# Designing an antibody against an acyl carrier protein

Target, an acyl carrier protein from Actinomycetes: MTKINLDDVRRLLRESAGVDESIDLDGDVGDLEFQDLGYDSLAVLELTARIEQEYGVKVREDDVTELTTPARLVDYVNRHVVVP

Starting antibody Fv: VH: QVQLVQSGAEVKKPGSSVKVSCKASGDISSSLLISWVRQAPGQGLEWMGGIIPLLGEANYAPKFQDTVTITADKSTNTVYMEMRSLRSEDTAVYYCASLGFNYGDDDPTAPWGQGTLVTVSS VL: QSALTQPASVSGSPGQSITISCTGTSSNIGGNNYVSWYQQHPGKAPKLMIFDVSKRPSGVSNRFSGSKSGNTASLTISGLQVEDEADYYCSSRTVGNSYIVFGGGTKLTVL

Predicted complex (target, then binder):
């Protein structure tokens, strides 16, 4: 299984909730909260669903509230990637 | 596959409240968002708000934020919309629906309830 | 004022193709791919015809197609049939969040 990186998160956000014109998603966003990037809880939940579909990593309901930044999400997914 | 079935029509007086139910045939958490949409006679569709059943978190269009409460009961697979301080212009058909959040190419479902007519008159 | 602008009405003859436009902003139509089209016959709940800009649910005729360019989405119905006469609504999502917006609706008349 391939690990994900911040660019994968950027791509998935563009393909789903989109990007506000005032936000430079290609910038140093890894430690910024999703809320400060203009994303609400639905956008984050949707992002996790797309990650499950593409990478096979199920994000537990109990963990979703801790995934407040892109870097935390990347770390979470990479810790749970199934390696054949 | 998931069907949404709403409670029956209501006749209300101005100043009162109404609570409309929307029962899903399956687990409501399979939908990322359950929305309420109203349609006044001869008018278009108006999004009122929605609830994320998994999180129990509701969001509202600004127009409805002070008068509408949306809740979910996972144990009964039912979403509720309560509107307070009713006025005659709130006479409309109220729909619940799973809107706008489909994964991949093979999720064709966007179920709508059958609608609930709420008539507000003195 | 609907957040998304649609023509009030469109008409066509059986067998023709017609296009219904839906214009928003970079904060909705132009900013993500959550664009849907709904068909509504009188007295009925809306029915999803197109989702994610251009995808059709199972059971929807391939005569219905969707696209977008910039801030404008389009629904095209080819081979018009009398039963296509209905109201059509576009919808989109506000970028980044769960707010849904609808167009004002377009009455399609098939003559």

The site centered on the target's helical stretch from S41 to Q53, where hydrophobic L42 and L45 lie beside acidic E46. Around it were R14 to G18, the loop residue D40, and E61, V64 and T65. Initially, the heavy chain covered L42 and L45, while the light chain reached S16 to E21, D40, L42 and E46.

All structures and binding outcomes here are predictions, with no affinity measurements behind them. Numbering is sequential along each chain. Each round was compared with the parent, the best design up to that point.

## Round 1

Heavy-chain L32H (CDR-H1) and Y103K (CDR-H3), with light-chain Y34D (CDR-L1), left predicted binding essentially unchanged. H32 kept target L45 but lost E46. K103 still lay against target A49, bringing its positive charge near K58. The short, acidic D34 gave up the tyrosine's contact with target S16 and hydrogen bond to E46. These losses were tolerated together, but the starting design remained the parent.

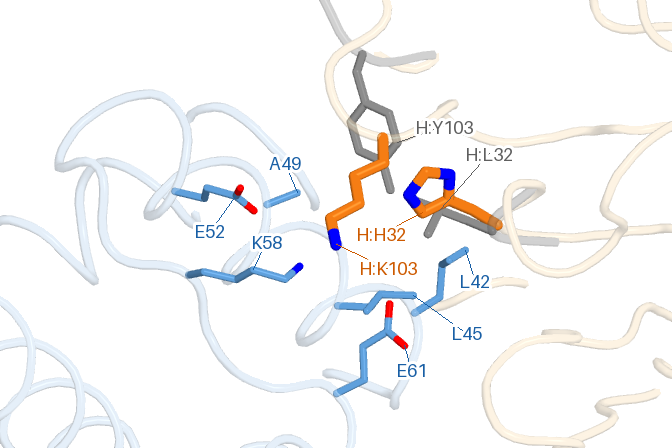
Heavy-chain Y103K and L32H near target L45, A49 and K58, with the old binder overlaid on the new pose (old side chains gray, new orange, target residues blue). In every panel, a dashed line is a polar contact in that particular model; the discussion ignores those that don't recur across predictions.

## Round 2

Heavy-chain L55P, in CDR-H2, made little difference to predicted affinity. The leucine had only grazed target S41; the proline rested against L45 in a shifted pose. Heavy-chain I52 and E57 also reached L45, while L54 left it and L33 left target L42. The gains and losses may have canceled, and the parent stayed.

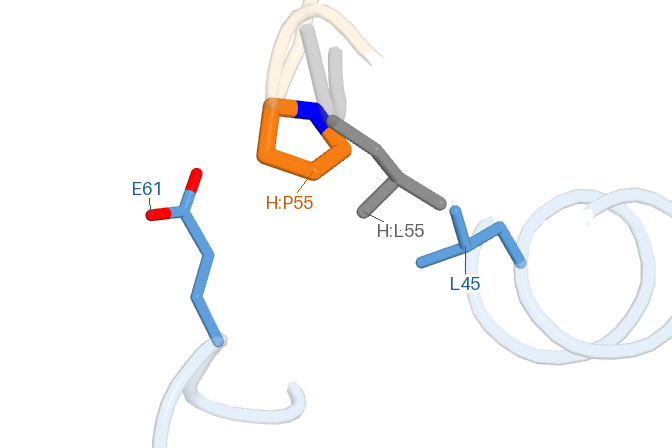
Heavy-chain L55P near target L45 and E61, with the old binder overlaid on the new pose.

## Round 3

With heavy-chain I52L, L54N and F101T, predicted binding was about the same. In CDR-H2, L52 added target L45 to its contacts with S41 and L42, while N54 left L45 and hydrogen-bonded to E61. In CDR-H3, T101 exchanged the phenylalanine's contact with target L42 for a hydrogen bond to E46. Polar bonds apparently offset the lost hydrophobic contact, but none of these mutations was kept.

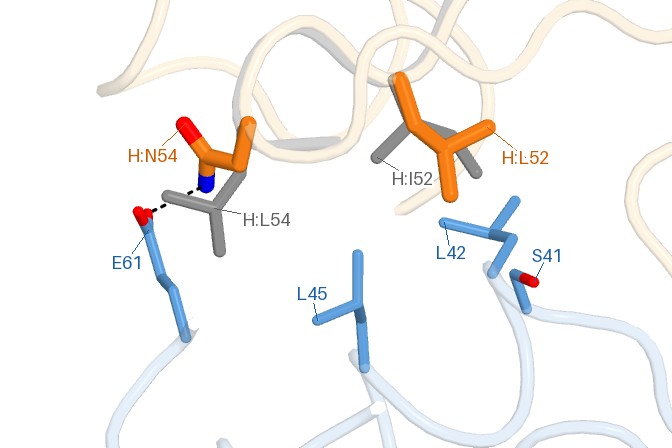
Heavy-chain I52L and L54N beside target S41, L42, L45 and E61.

## Round 4

Light-chain G96V, in CDR-L3, neither stabilized nor destabilized the modelled complex appreciably. Glycine had made backbone hydrogen bonds with target A17 and D40, whereas the bulkier valine leaned against D20. Light-chain N32 gained target A17, and Y34 lost its bond to E46. The glycine's bonds seemed dispensable, though the parent was retained.

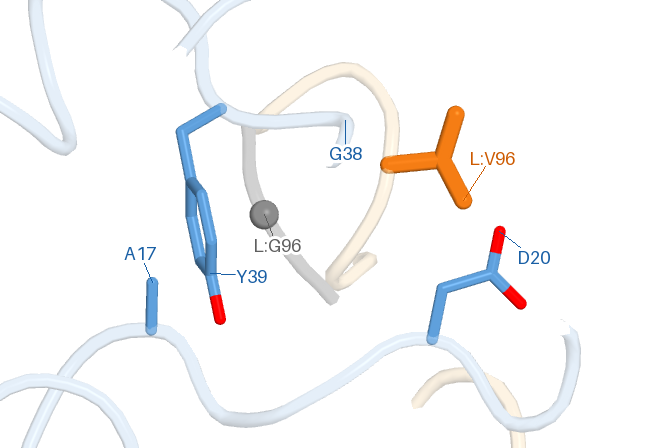
Light-chain G96V near target A17, D20, G38 and Y39.

## Round 5

Light-chain N33D, G96P and S98D sharply decreased predicted affinity and were discarded. The variant could not be docked reliably, so its contacts are unknown. N33, in CDR-L1, had made no stable contact, but G96 and S98 had both hydrogen-bonded to target D40. Proline lacks a backbone NH, and aspartate at 98 could repel D40. Either might have contributed, but neither was tested alone.

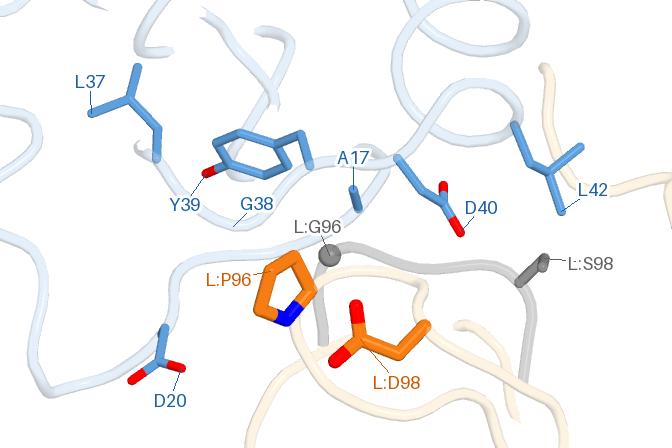
Light-chain G96P and S98D near target A17, D20, D40 and L42.

## Round 6

Predicted binding was effectively unchanged by heavy-chain F101W. The phenylalanine had rested on target L42, while the larger tryptophan only skimmed E46. Heavy-chain Y103 also lost target A49, and light-chain R93 lost A17. The contacts do not explain why this cost so little. F101 stayed.

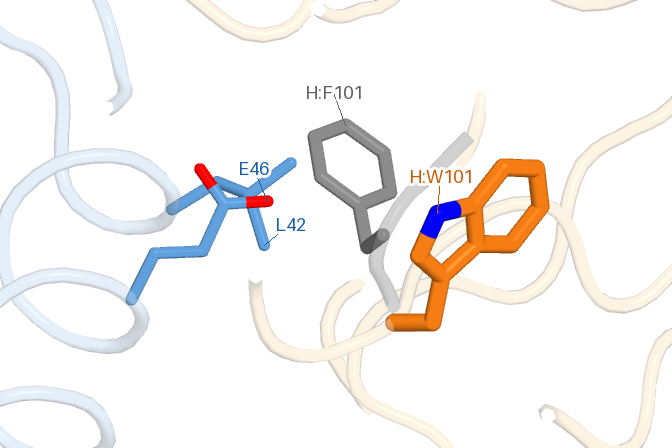
Heavy-chain F101W beside target L42 and E46.

## Round 7

Light-chain G31P, in CDR-L1, was predicted to destabilize the complex and was dropped. Glycine had brushed target G18 and V19; proline made no lasting contact. Further away, light-chain Y34 lost its bond to target E46, R93 lost A17, and heavy-chain F101 lost L42. Proline restricts the backbone, so it may have reshaped the loop and disturbed the wider fit.

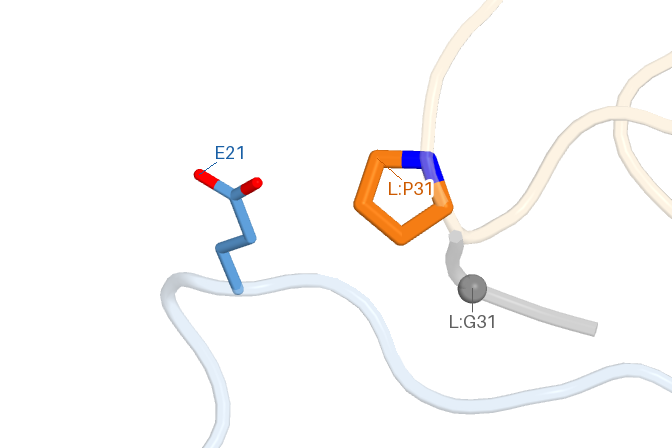
Light-chain G31P near target E21.

## Round 8

Heavy-chain L32V, I52L and D107N increased predicted affinity, giving a new parent. The smaller V32 preserved contact with target L45 and E46, and L52 again added L45. N107, in CDR-H3, made no stable contact but removed a negative charge from a binder facing an acidic target.

Heavy-chain F101 moved from target L42 to R50 and formed a backbone hydrogen bond to E46, while Y103 bonded to the backbone of L45. Light-chain S26 lost target E21, and R93 lost A17. A closer fit of CDR-H3 along the helix plausibly outweighed those losses. No single mutation can take the credit, and I52L had also been in the neutral round 3.

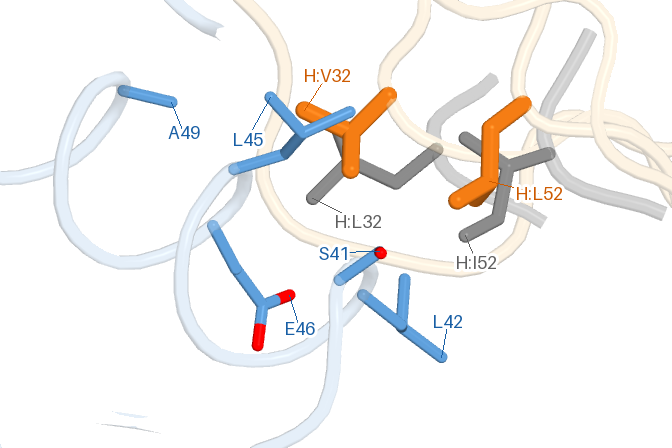
Heavy-chain I52L and L32V against target S41, L42, L45 and E46.

## Round 9

Light-chain T94D, in CDR-L3, improved predicted binding and was carried forward. Neither threonine nor aspartate made stable contact with the target, but light-chain N33 now lay against target S16. The effect was probably indirect, perhaps through the positioning of the light-chain loops, although the contacts do not reveal how.

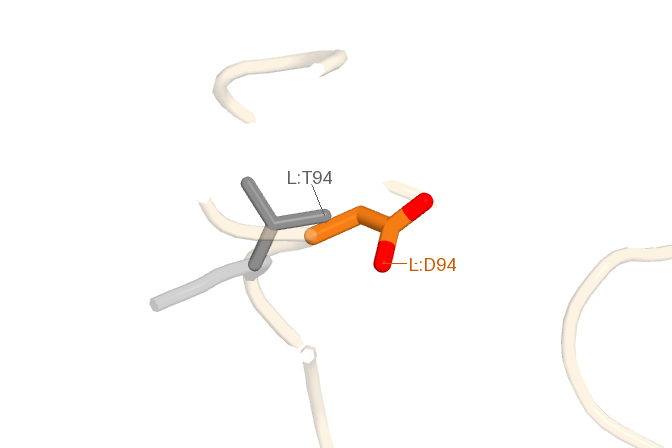
Light-chain T94D, with no target residue close enough to be drawn.

## Round 10

Heavy-chain L52F, with light-chain Y34H and D52L, greatly reduced predicted binding, and the parent stood. No dependable pose emerged. In the parent, heavy-chain L52 fitted against target S41, L42 and L45, where a rigid ring might be too bulky. Light-chain Y34 touched target S16, A17 and E46 and bonded to the A17 backbone. Light-chain D52, in CDR-L2, formed a salt bridge with target R50, which leucine cannot make. Their separate effects are unknown.

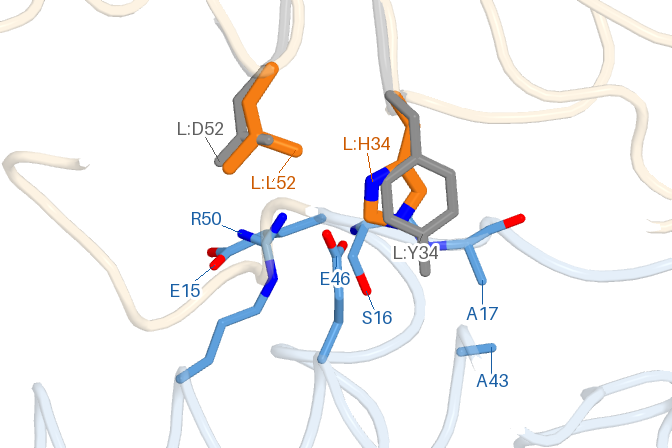
Light-chain Y34H and D52L near target S16, A17, E46 and R50, with the variant overlaid on the parent's pose.

## Round 11

Predicted affinity decreased with heavy-chain L52T, L99G and D106R, which were not kept. The shorter T52 held only target L45, losing S41 and L42. In CDR-H3, G99 lost the leucine's faint contact with target E46, and R106 merely brushed Q53, to which D106 had made a backbone hydrogen bond. Heavy-chain L54 also left target L45, and F101 lost its bond to E46. The hold on the helix seemed to loosen throughout.

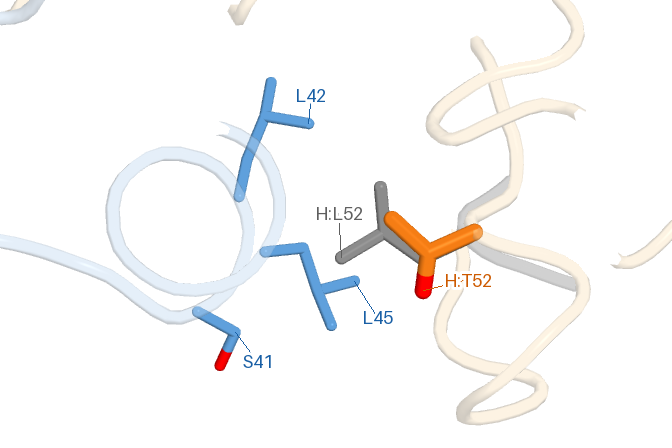
Heavy-chain L52T beside target S41, L42 and L45.

## Round 12

Heavy-chain L54Y was predicted to destabilize the complex strongly and was rejected. Leucine had nestled among target L45, E61 and V64; tyrosine lost V64, and the pose shifted. Light-chain S98 gained target L42, but heavy-chain V32 lost contact with E46, F101 its bond to E46, and Y103 its contact with E52. Since the small asparagine had been tolerated in round 3, the ring's bulk was a likelier problem than its polarity.

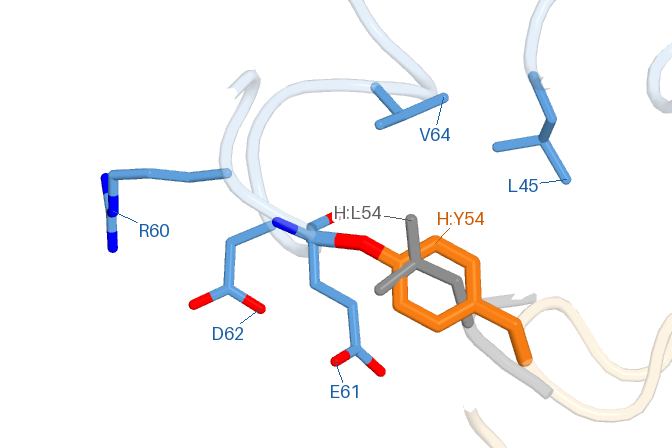
Heavy-chain L54Y among target L45, E61 and V64.

## Round 13

Combining heavy-chain L54Y and G104H with light-chain G31S also reduced predicted binding severely, leaving the parent in place. This time Y54 kept the leucine's partners and bonded to the backbone of target V59. However, H104, in CDR-H3, lost the glycine's backbone bond to target E52. Light-chain S31 skimmed target A17 and G18 as glycine had, while Y34 lost its bond to A17. Round 12 made tyrosine a suspect, despite its plausible local contacts.

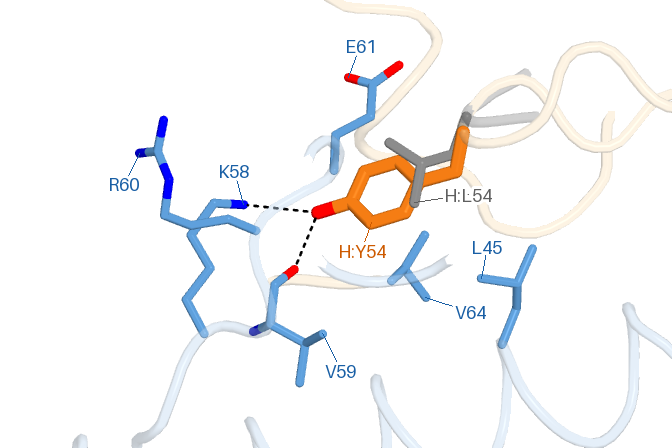
Heavy-chain L54Y near target L45, V59, E61 and V64.

## Round 14

Heavy-chain V32P, L33M and D105M caused a large decrease in predicted affinity and were set aside. In CDR-H1, P32 only grazed target L42 and L45, where valine had sat against L45 and E46. M33 kept target L42, and M105, in CDR-H3, stayed marginal to Q53. Heavy-chain F101 returned to target L42, losing R50 and its bond to E46, and L54 left L45. Light-chain gains at target V19 and D40 evidently did not compensate. Proline may have distorted CDR-H1, but it was not tested separately.

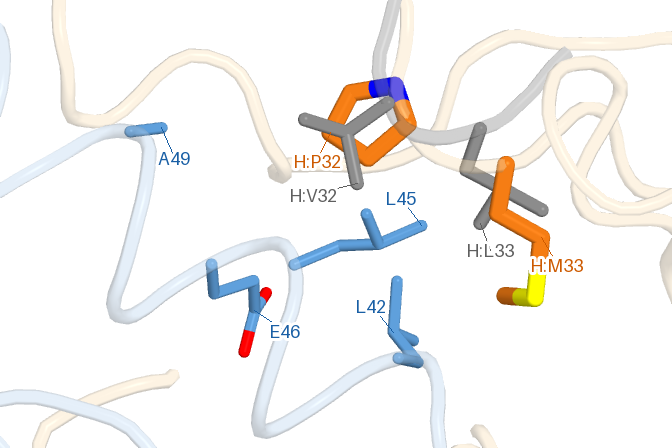
Heavy-chain V32P and L33M near target L42, L45 and E46.

## Round 15

Heavy-chain L99R reduced predicted binding, so leucine was retained. It had scarcely reached target E46, and arginine formed no salt bridge or other stable contact. Heavy-chain V32 lost target E46, L54 lost L45, and F101 lost its bond to E46. The last two losses had also accompanied L99G in round 11, suggesting that L99 supported the surrounding loops.

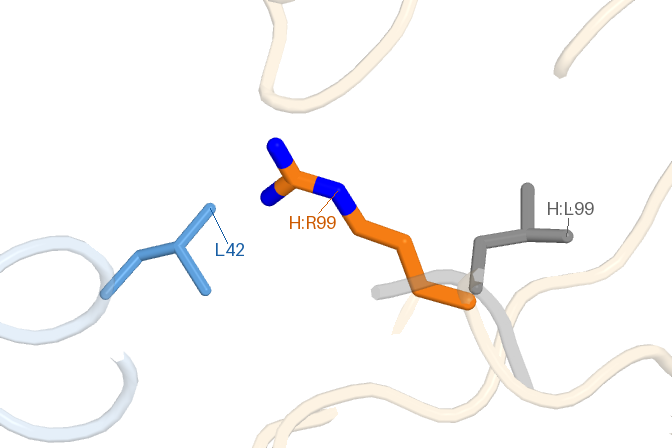
Heavy-chain L99R near target L42.

## Round 16

Light-chain G31L, N33G and Y34F, all in CDR-L1, markedly decreased predicted affinity and were not adopted. The binder's placement was too uncertain to assign contacts. In the parent, G31 brushed target A17 and G18, while N33 lay against E15 and S16 and bonded to the backbones of R14 and S16. Y34 bonded to the backbone of target A17. Removing the asparagine amide and tyrosine hydroxyl may have weakened this network, and leucine may have strained the loop.

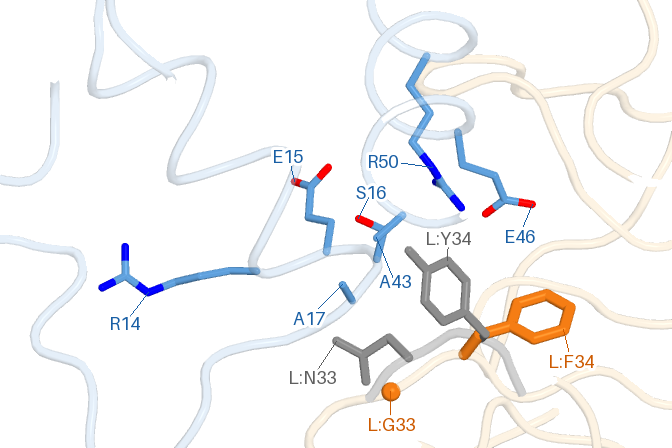
Light-chain Y34F and N33G near target R14, S16, A17 and E46, with the variant overlaid on the parent's pose.

## The final design

The best design came from round 9 and carried heavy-chain L32V, I52L and D107N with light-chain T94D. Its interface was modelled with confidence, and its predicted binding was greatly improved over the start.

Final sequence: VH: QVQLVQSGAEVKKPGSSVKVSCKASGDISSSVLISWVRQAPGQGLEWMGGILPLLGEANYAPKFQDTVTITADKSTNTVYMEMRSLRSEDTAVYYCASLGFNYGDDNPTAPWGQGTLVTVSS VL: QSALTQPASVSGSPGQSITISCTGTSSNIGGNNYVSWYQQHPGKAPKLMIFDVSKRPSGVSNRFSGSKSGNTASLTISGLQVEDEADYYCSSRDVGNSYIVFGGGTKLTVL

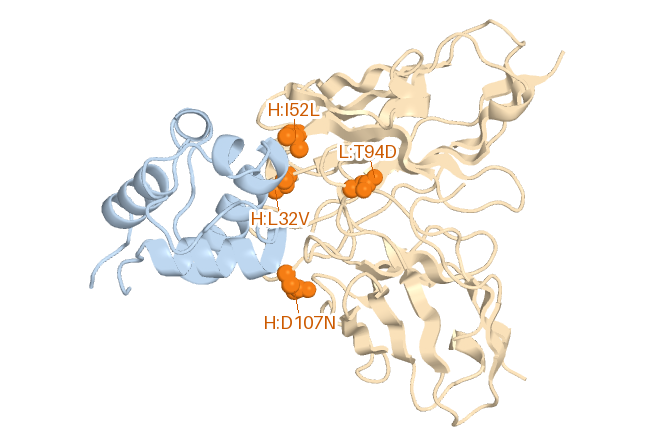
The final complex, with the target pale blue, the binder pale orange and side chains that differ from the start as orange spheres.

## What this target wants

The predictions favored moderately sized aliphatic side chains over target L42 and L45, supplied by heavy-chain V32, L33, L52, L54 and L55. Along the same helix they favored a closely fitted CDR-H3, with aromatic F101 and Y103 lying over target A49 and backbone hydrogen bonds from F101, G104 and D106 to E46, E52 and Q53. The F101 bond was lost in several variants with reduced predicted binding.

Around that core, the favored design used polar partners. Light-chain N33 and Y34 bonded to the target backbone between R14 and A17, and heavy-chain E57 bonded to S41. Salt bridges joined light-chain R93 to target D40 and E46, light-chain D52 to R50, and heavy-chain K74 to E61. These were not tested individually, and Y34 had been replaceable in the starting design. Residues with little direct contact also mattered, with aspartate favored at light-chain 94 and leucine at heavy-chain 99.

The clearest things to avoid in these predictions were tyrosine at heavy-chain 54, arginine at heavy-chain 99 and proline at light-chain 31. Evidence from combined mutations alone also argued against phenylalanine or threonine at heavy-chain 52, proline at heavy-chain 32 or light-chain 96, an acid facing target D40, and stripping the polar groups from CDR-L1.